# Substitutions in a minibinder against a Kre9/Knh1-like domain

Target sequence: MKFSALAVAALATAASTVSATITLIQPWASTTWNAGQAGTVQWSSTEDLASKYCEVHLLTTVNQTVTFVANFTANGNLIPCTYTSANFHPLPDYPSGQYSIRMGPNGESTDTYAYSGQFPFVGTGSVAI

Starting binder sequence: GTYVLEVRNADGSLKHRMEIPEDALESDRARGRTMRRLLEAGLSPFEANEAIERELERLRRAA

The target is a yeast cell wall synthesis Kre9/Knh1-like N-terminal domain-containing protein from Mucorineae. Its site spans strands and loops, mixing the nonpolar and aromatic surfaces of Ile25, Trp28 and Tyr115 with polar residues such as Thr21, Thr61, Gln64 and Gln118. The 63-residue binder meets this surface with two helices.

Every structure and outcome here is computed by structure prediction, and no binding was measured. Each variant is built from and compared with the template, meaning the best design so far.

## Helix 1 and the target's aromatic residues

Variant 1. Binder Asp28 rests against target Ile25 and Trp28, and binder Arg31 lies on the same tryptophan. What effect does D28Q+R31K have on affinity?

Prediction: Affinity is expected to decrease. The variant cannot be placed reliably on the target, so its contacts are unknown. Changing two neighbors of the tryptophan at once may disturb the fit around its ring.

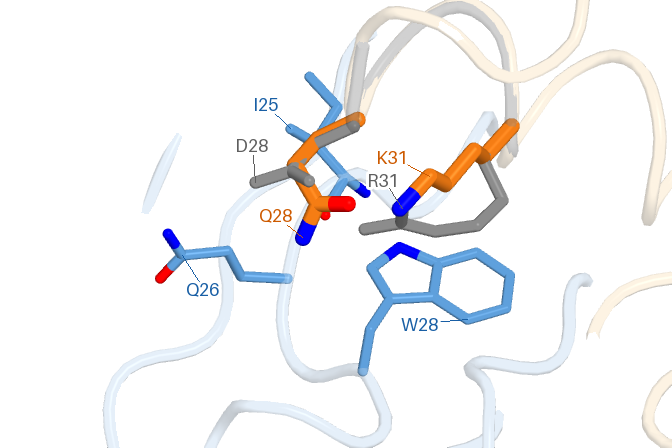
D28Q+R31K overlaid on the template's pose, with old side chains gray, new ones orange, and target Ile25, Gln26 and Trp28 blue. Throughout, dashed lines are the polar contacts of just the one model drawn; a bond that most other predictions lack is treated as absent in the text.

Variant 2. Binder Asp28 contacts target Ile25 and Trp28, while binder Pro45, at the start of helix 2, meets target Tyr115. In which direction does D28N+P45E shift affinity?

Prediction: Downward; modelled affinity drops, and no dependable binding geometry emerges. Proline suits both a helix start and an aromatic neighbor, so a charged, flexible glutamate may replace it poorly, though that change is not tested alone.

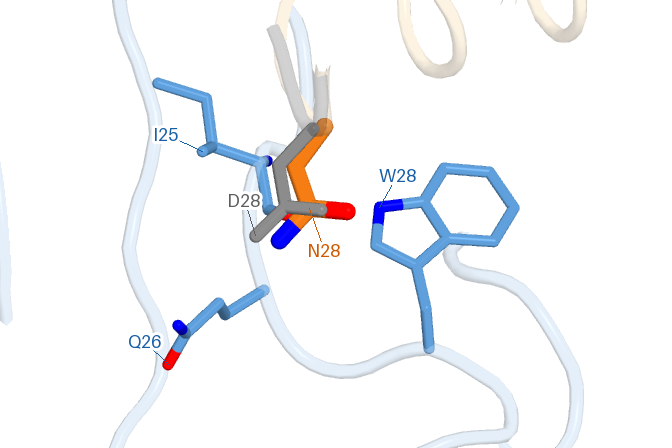
D28N overlaid on the template's pose beside target Ile25, Gln26 and Trp28.

Variant 3. In helix 1, binder Arg29 touches target Ile25 and binder Arg31 touches target Trp28. What does R29L+R31K do to the strength of the complex?

Prediction: It strengthens the modelled complex, and this variant becomes the template. The binder shifts, with its Leu29 against target Thr23 and Ile25 and its Lys31 still on target Trp28. Binder Met35 also gains contact with target Tyr115. The benefit may come from leucine's nonpolar packing, the new seating, or both.

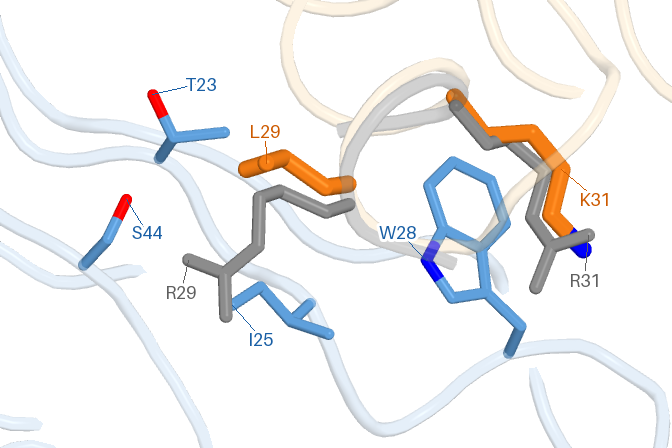
R29L+R31K with target Thr23, Ile25, Trp28 and Ser44.

## Contacts across both helices

Variant 4. Binder Asp28 now hydrogen-bonds to target Gln26 as well as touching Ile25 and Trp28. In helix 2, binder Asn49 lies against target Gln118 and hydrogen-bonds to its backbone. Does D28N+N49D disrupt association?

Prediction: Yes, association is predicted to suffer greatly, and no trustworthy arrangement is found. Asparagine's side chain can donate a hydrogen bond whereas aspartate's normally cannot, which may matter at binder position 49.

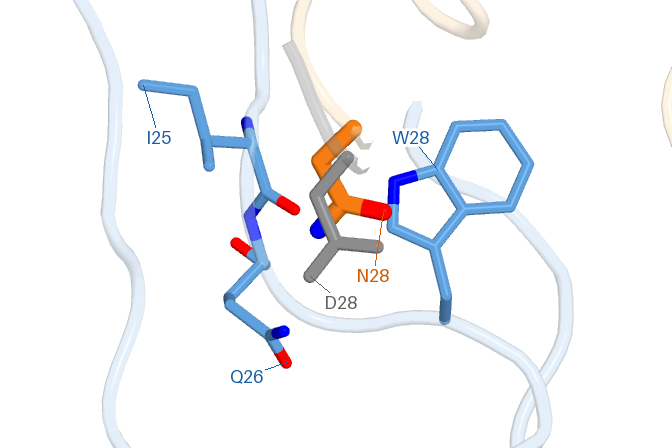
D28N on the template's pose, near target Ile25, Gln26 and Trp28.

Variant 5. Binder Arg36 contacts target Thr21, binder Phe46 meets target Thr61 and Gln64, and binder Asn49 bonds to the target's Gln118 backbone. Binder Glu53 only grazes target Trp28 and Ala29. Can R36E+F46L+N49S+E53F be ordered without worrying about losing binding?

Prediction: No, binding is expected to drop sharply. The binder has no well-defined placement. Leucine and serine may be too small to maintain the helix 2 contacts, and the charge reversal at position 36 could add to the loss.

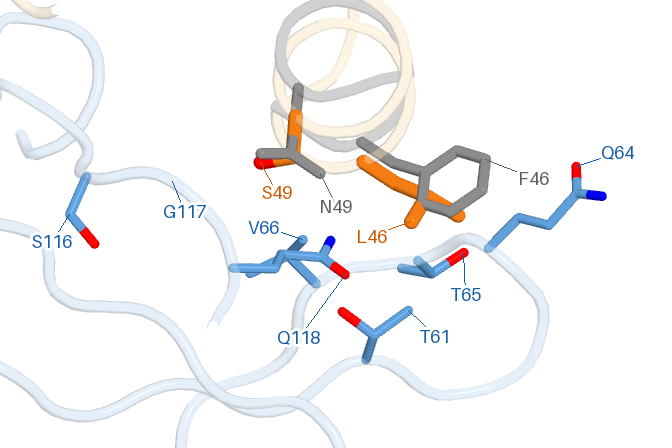
N49S+F46L on the template's pose, with target residues including Thr61, Gln64 and Gln118.

Variant 6. Binder Tyr3 and Val4, in the first strand, have no lasting contact with the target. Binder Leu29 touches target Thr23 and Ile25, and binder Phe46 touches target Thr61 and Gln64. Might Y3R+V4I+L29R+F46Y be expected to bind more poorly?

Prediction: No; it is predicted to bind better, and all four substitutions enter the template. The restored binder Arg29 lies on target Ile25 and now hydrogen-bonds to target Ser44. Binder Tyr46 keeps the phenylalanine's partners, positions 3 and 4 stay out of the interface, and binder Met35 loses target Tyr115. The new hydrogen bond may help, as may a tyrosine hydroxyl in polar surroundings, but neither effect is isolated.

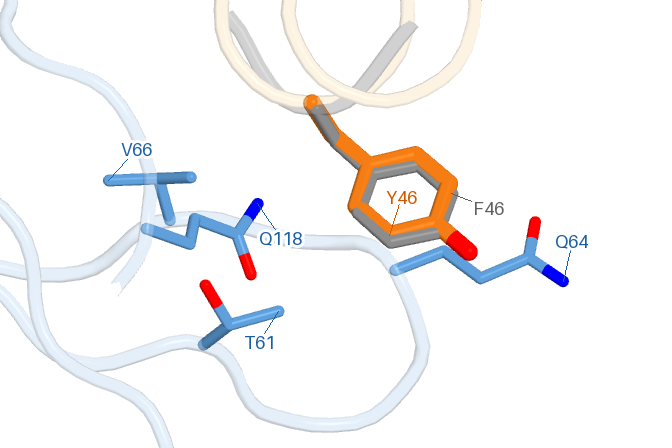
F46Y with target Thr61, Gln64, Val66 and Gln118.

Variant 7. In this template, binder Asp28 touches target Ile25 and Trp28, and binder Asn49 still bonds to the target's Gln118 backbone. What effect does D28N+N49D have on affinity here?

Prediction: Computed affinity decreases greatly. Binder Asn28 keeps its predecessor's contacts and adds a hydrogen bond to the target's Ile25 backbone. Binder Asp49 touches target Gly117 and Gln118 and retains a backbone bond to the latter, while binder Ile52 loses target Trp28. These contacts do not readily explain so large a loss. One possibility is the cost of partly burying a charge at position 49.

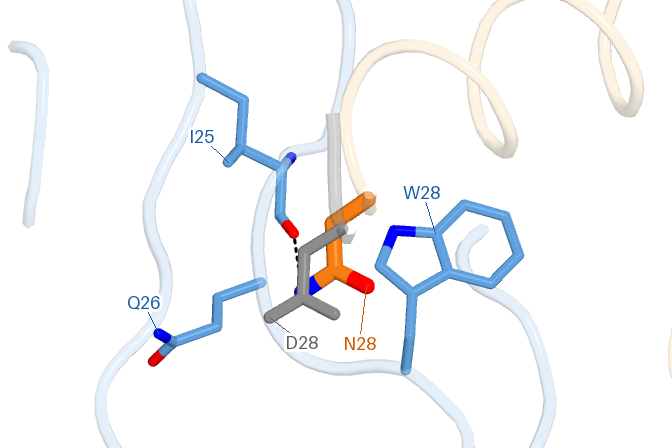
D28N with target Ile25, Gln26 and Trp28.

## The middle of helix 1 and its surroundings

Variant 8. Binder Arg36 now only brushes target Ile22 and Thr23, and binder Glu53 lightly touches target Trp28 and Ala29. In which direction does R36E+E53N shift affinity?

Prediction: Steeply downward in the model, with no reliable bound structure. Such faint contacts do not account for the loss. R36E also appears in variant 5, so the charge reversal may be unfavorable, perhaps through repulsion from the binder's own Glu40, one turn away.

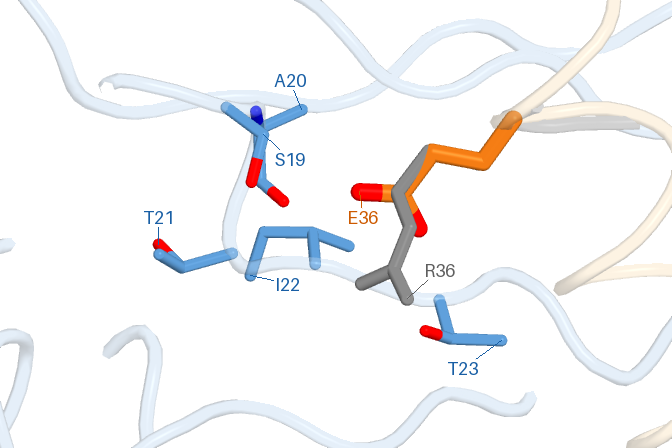
R36E on the template's pose, beside target Ser19 through Thr23.

Variant 9. Binder Gly32 sits just within reach of target Thr23, Leu24 and Trp28, and binder Met35 rests on that tryptophan. What does G32V+M35N do to the strength of the complex?

Prediction: It greatly weakens the modelled complex, leaving the binder's position uncertain. Glycine may let the helix approach the target more closely than valine allows. Asparagine also replaces a long nonpolar side chain with a short polar one, probably a poorer partner for the ring.

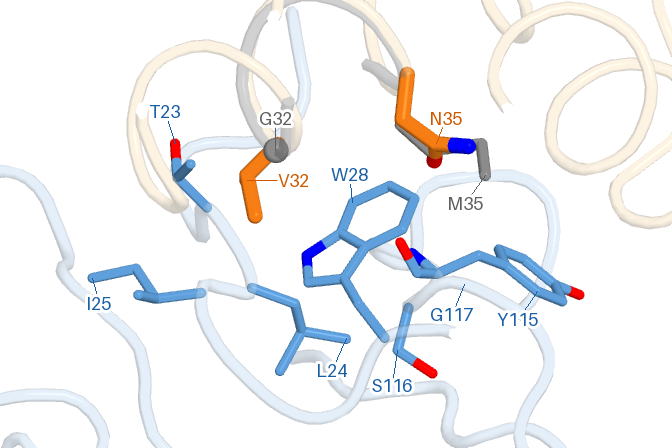
G32V+M35N on the template's pose, with target residues including Thr23, Leu24, Trp28 and Tyr115.

Variant 10. Binder Asp28 touches target Ile25 and Trp28, and binder Arg29 touches target Ile25 and bonds to target Ser44. Binder Gly32 skims target Thr23, Leu24 and Trp28, while binder Leu39 meets target Tyr115. Does D28N+R29I+G32A+L39F disrupt association?

Prediction: Yes, severe disruption is predicted, and new contacts cannot be assigned. Isoleucine cannot make arginine's hydrogen bond, although leucine was tolerated there. Crowding from the larger residues at positions 32 and 39 is another plausible cause.

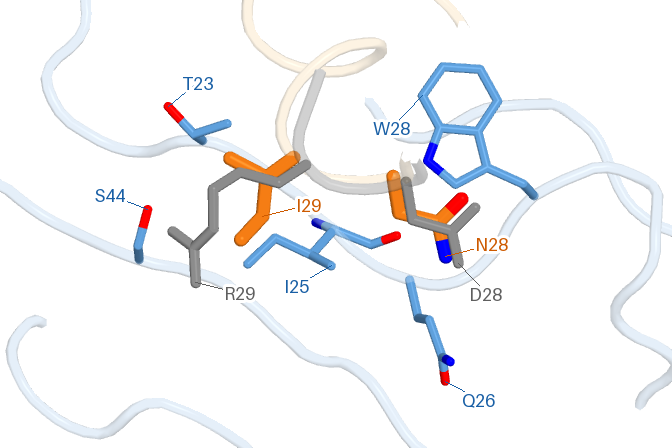
D28N+R29I on the template's pose, with target Thr23, Ile25, Gln26, Trp28 and Ser44.

## Around target Trp28 and the adjoining strand

Variant 11. Binder Asp28 and Ile52 both contact target Trp28, with the aspartate also on target Ile25. Binder Glu53 grazes target Trp28 and Ala29, and binder Glu40 has no consistent target partner. Can D28E+E40N+I52H+E53Q be ordered without fear of losing binding?

Prediction: No, predicted binding falls a long way, and no settled geometry results. A longer acid at position 28 and a polar ring at position 52 could each upset packing around the tryptophan.

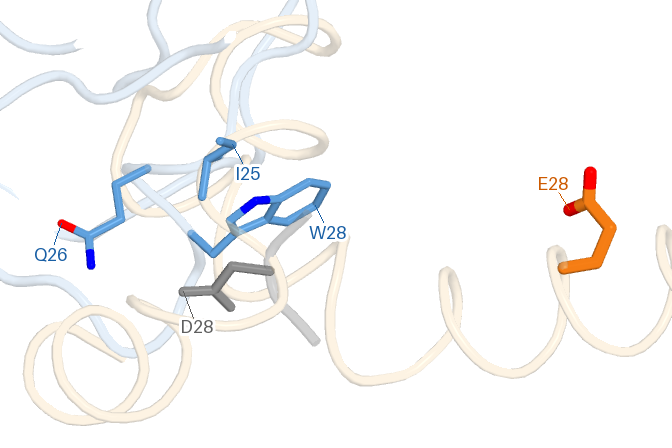
D28E on the template's pose, near target Ile25, Gln26 and Trp28.

Variant 12. Binder Lys31 lies on target Trp28, while binder Arg33 scarcely reaches target Thr23. Might K31I+R33Y be expected to bind more poorly?

Prediction: Yes, much poorer binding is expected, with no dependable placement. Lysine and arginine can lay a flexible, positively charged chain along an aromatic ring, which branched isoleucine may fail to mimic. The bulky tyrosine could also contribute.

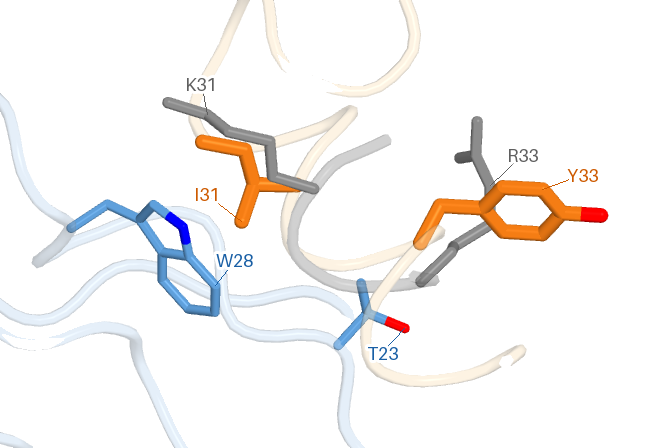
K31I+R33Y with target Thr23 and Trp28.

Variant 13. Binder Asp28 contacts target Ile25 and Trp28, and binder Pro45 contacts target Tyr115. Binder Gly32 and Arg33 both brush target Thr23, the glycine also nearing target Leu24 and Trp28. How does D28L+G32W+R33Q+P45F affect affinity?

Prediction: Computed affinity decreases sharply, and the contacts are unresolved. Tryptophan in glycine's small space could push the helix off the target, though the other substitutions may share responsibility.

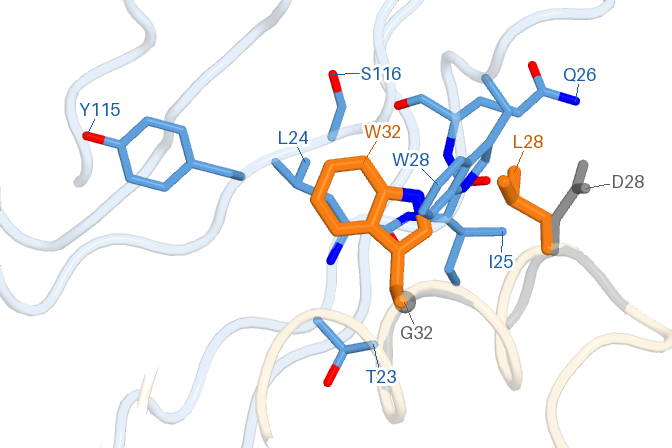
D28L+G32W on the template's pose, with target residues including Thr23, Leu24, Ile25 and Trp28.

Variant 14. Binder Arg29 engages target Ile25 and Ser44, and binder Ile52 meets target Trp28. Binder Gly32 and Arg36 lightly touch the target strand around Thr23. Which way does R29M+G32W+R36L+I52M shift affinity?

Prediction: Far downward in the model, without a credible bound arrangement. Crowding at position 32 is again plausible, and removing two arginines also gives up positive charge and the side-chain bond to target Ser44.

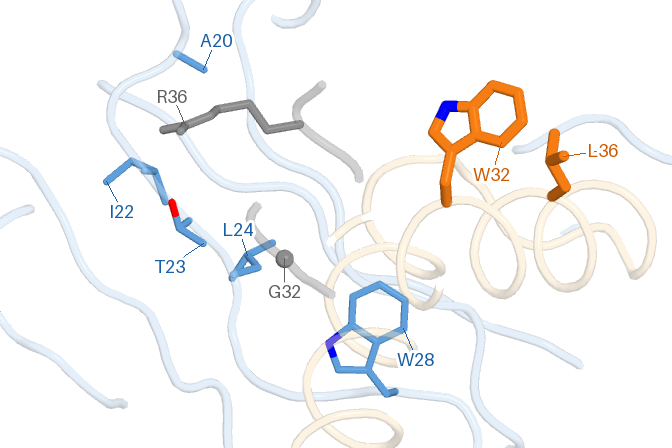
R36L+G32W on the template's pose, with target Ala20, Ile22, Thr23, Leu24 and Trp28.

Variant 15. Binder Asp28 rests on target Ile25 and Trp28, and binder Arg33 grazes target Thr23. The binder's loop residues Glu26 and Ser44 have no persistent target contacts. What does E26D+D28N+R33E+S44T do to the strength of the complex?

Prediction: It strengthens the modelled complex, and the variant becomes the template. Binder Asn28 keeps both contacts and hydrogen-bonds to the target's Ile25 backbone. Binder Glu33 lies against target Thr23 and hydrogen-bonds to it, while the two loop positions stay uninvolved. These bonds may fasten helix 1 along the target strand. Asn28 made the same bond in variant 7, so that bond alone does not guarantee a gain.

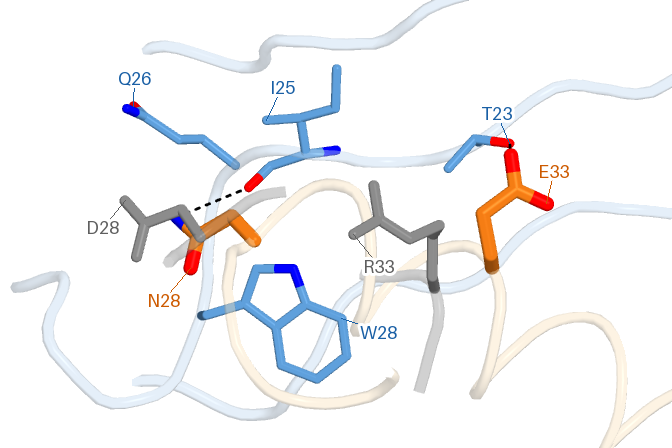
D28N+R33E with target Thr23, Ile25, Gln26 and Trp28.

Variant 16. Binder Asn28 and Asn49 bond to the target backbone at Ile25 and Gln118, respectively. Binder Lys31 rests on target Trp28, and binder Glu50 has no regular target partner. Does N28D+K31I+N49Q+E50A disrupt association?

Prediction: Yes, association is predicted to be heavily disrupted, and the binder cannot be positioned reliably. Aspartate served at position 28 in earlier templates, so suspicion falls more on isoleucine beside the tryptophan and on a glutamine that may be too long for position 49.

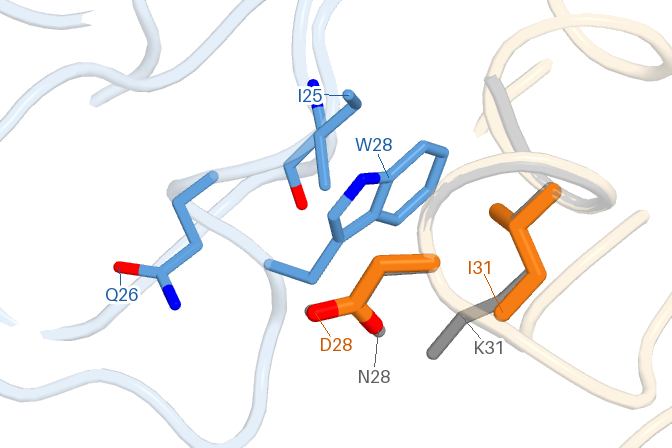
N28D+K31I on the template's pose, near target Ile25, Gln26 and Trp28.

## The interface as a whole

The best design is variant 15, predicted to bind far better than the starting binder. It carries Y3R+V4I+E26D+D28N+R31K+R33E+S44T+F46Y, position 29 having returned to arginine.

Final binder sequence: GTRILEVRNADGSLKHRMEIPEDALDSNRAKGETMRRLLEAGLTPYEANEAIERELERLRRAA

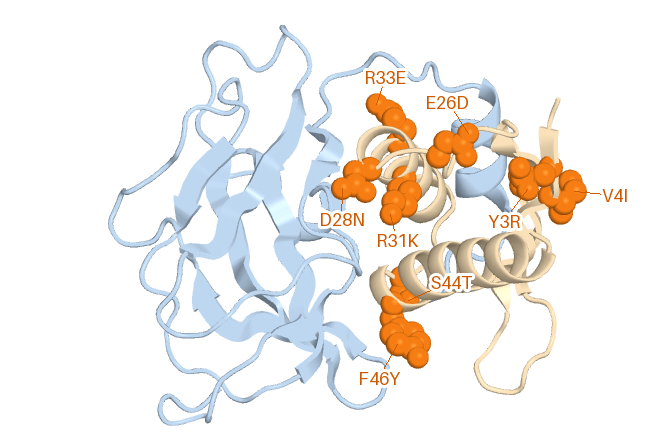
The whole final complex, with the target pale blue, the binder pale orange, and side chains that differ from the start as orange spheres.

The predictions favor a binder that covers the target's two aromatic residues. Binder Asn28, Lys31, Met35 and Ile52 surround target Trp28, while binder Met35, Leu39 and Pro45 meet target Tyr115. This suggests keeping a long, positively charged side chain at position 31 and nonpolar ones at 35, 39, 45 and 52.

Around that packing, they favor polar groups that reach the target's backbone and hydroxyls. Binder Asn28 and Asn49 bond to the backbone of target Ile25 and Gln118, binder Arg29 to target Ser44, and binder Glu33 to target Thr23. Binder Arg36 beside target Thr21, and an aromatic ring at binder position 46 against target Thr61 and Gln64, complete the interface.

The predictions disfavor variants that enlarge binder Gly32, replace Asn49 or Arg36, or put isoleucine at position 31. Those substitutions always came with others, so they are recurring warning signs whose individual costs remain unknown.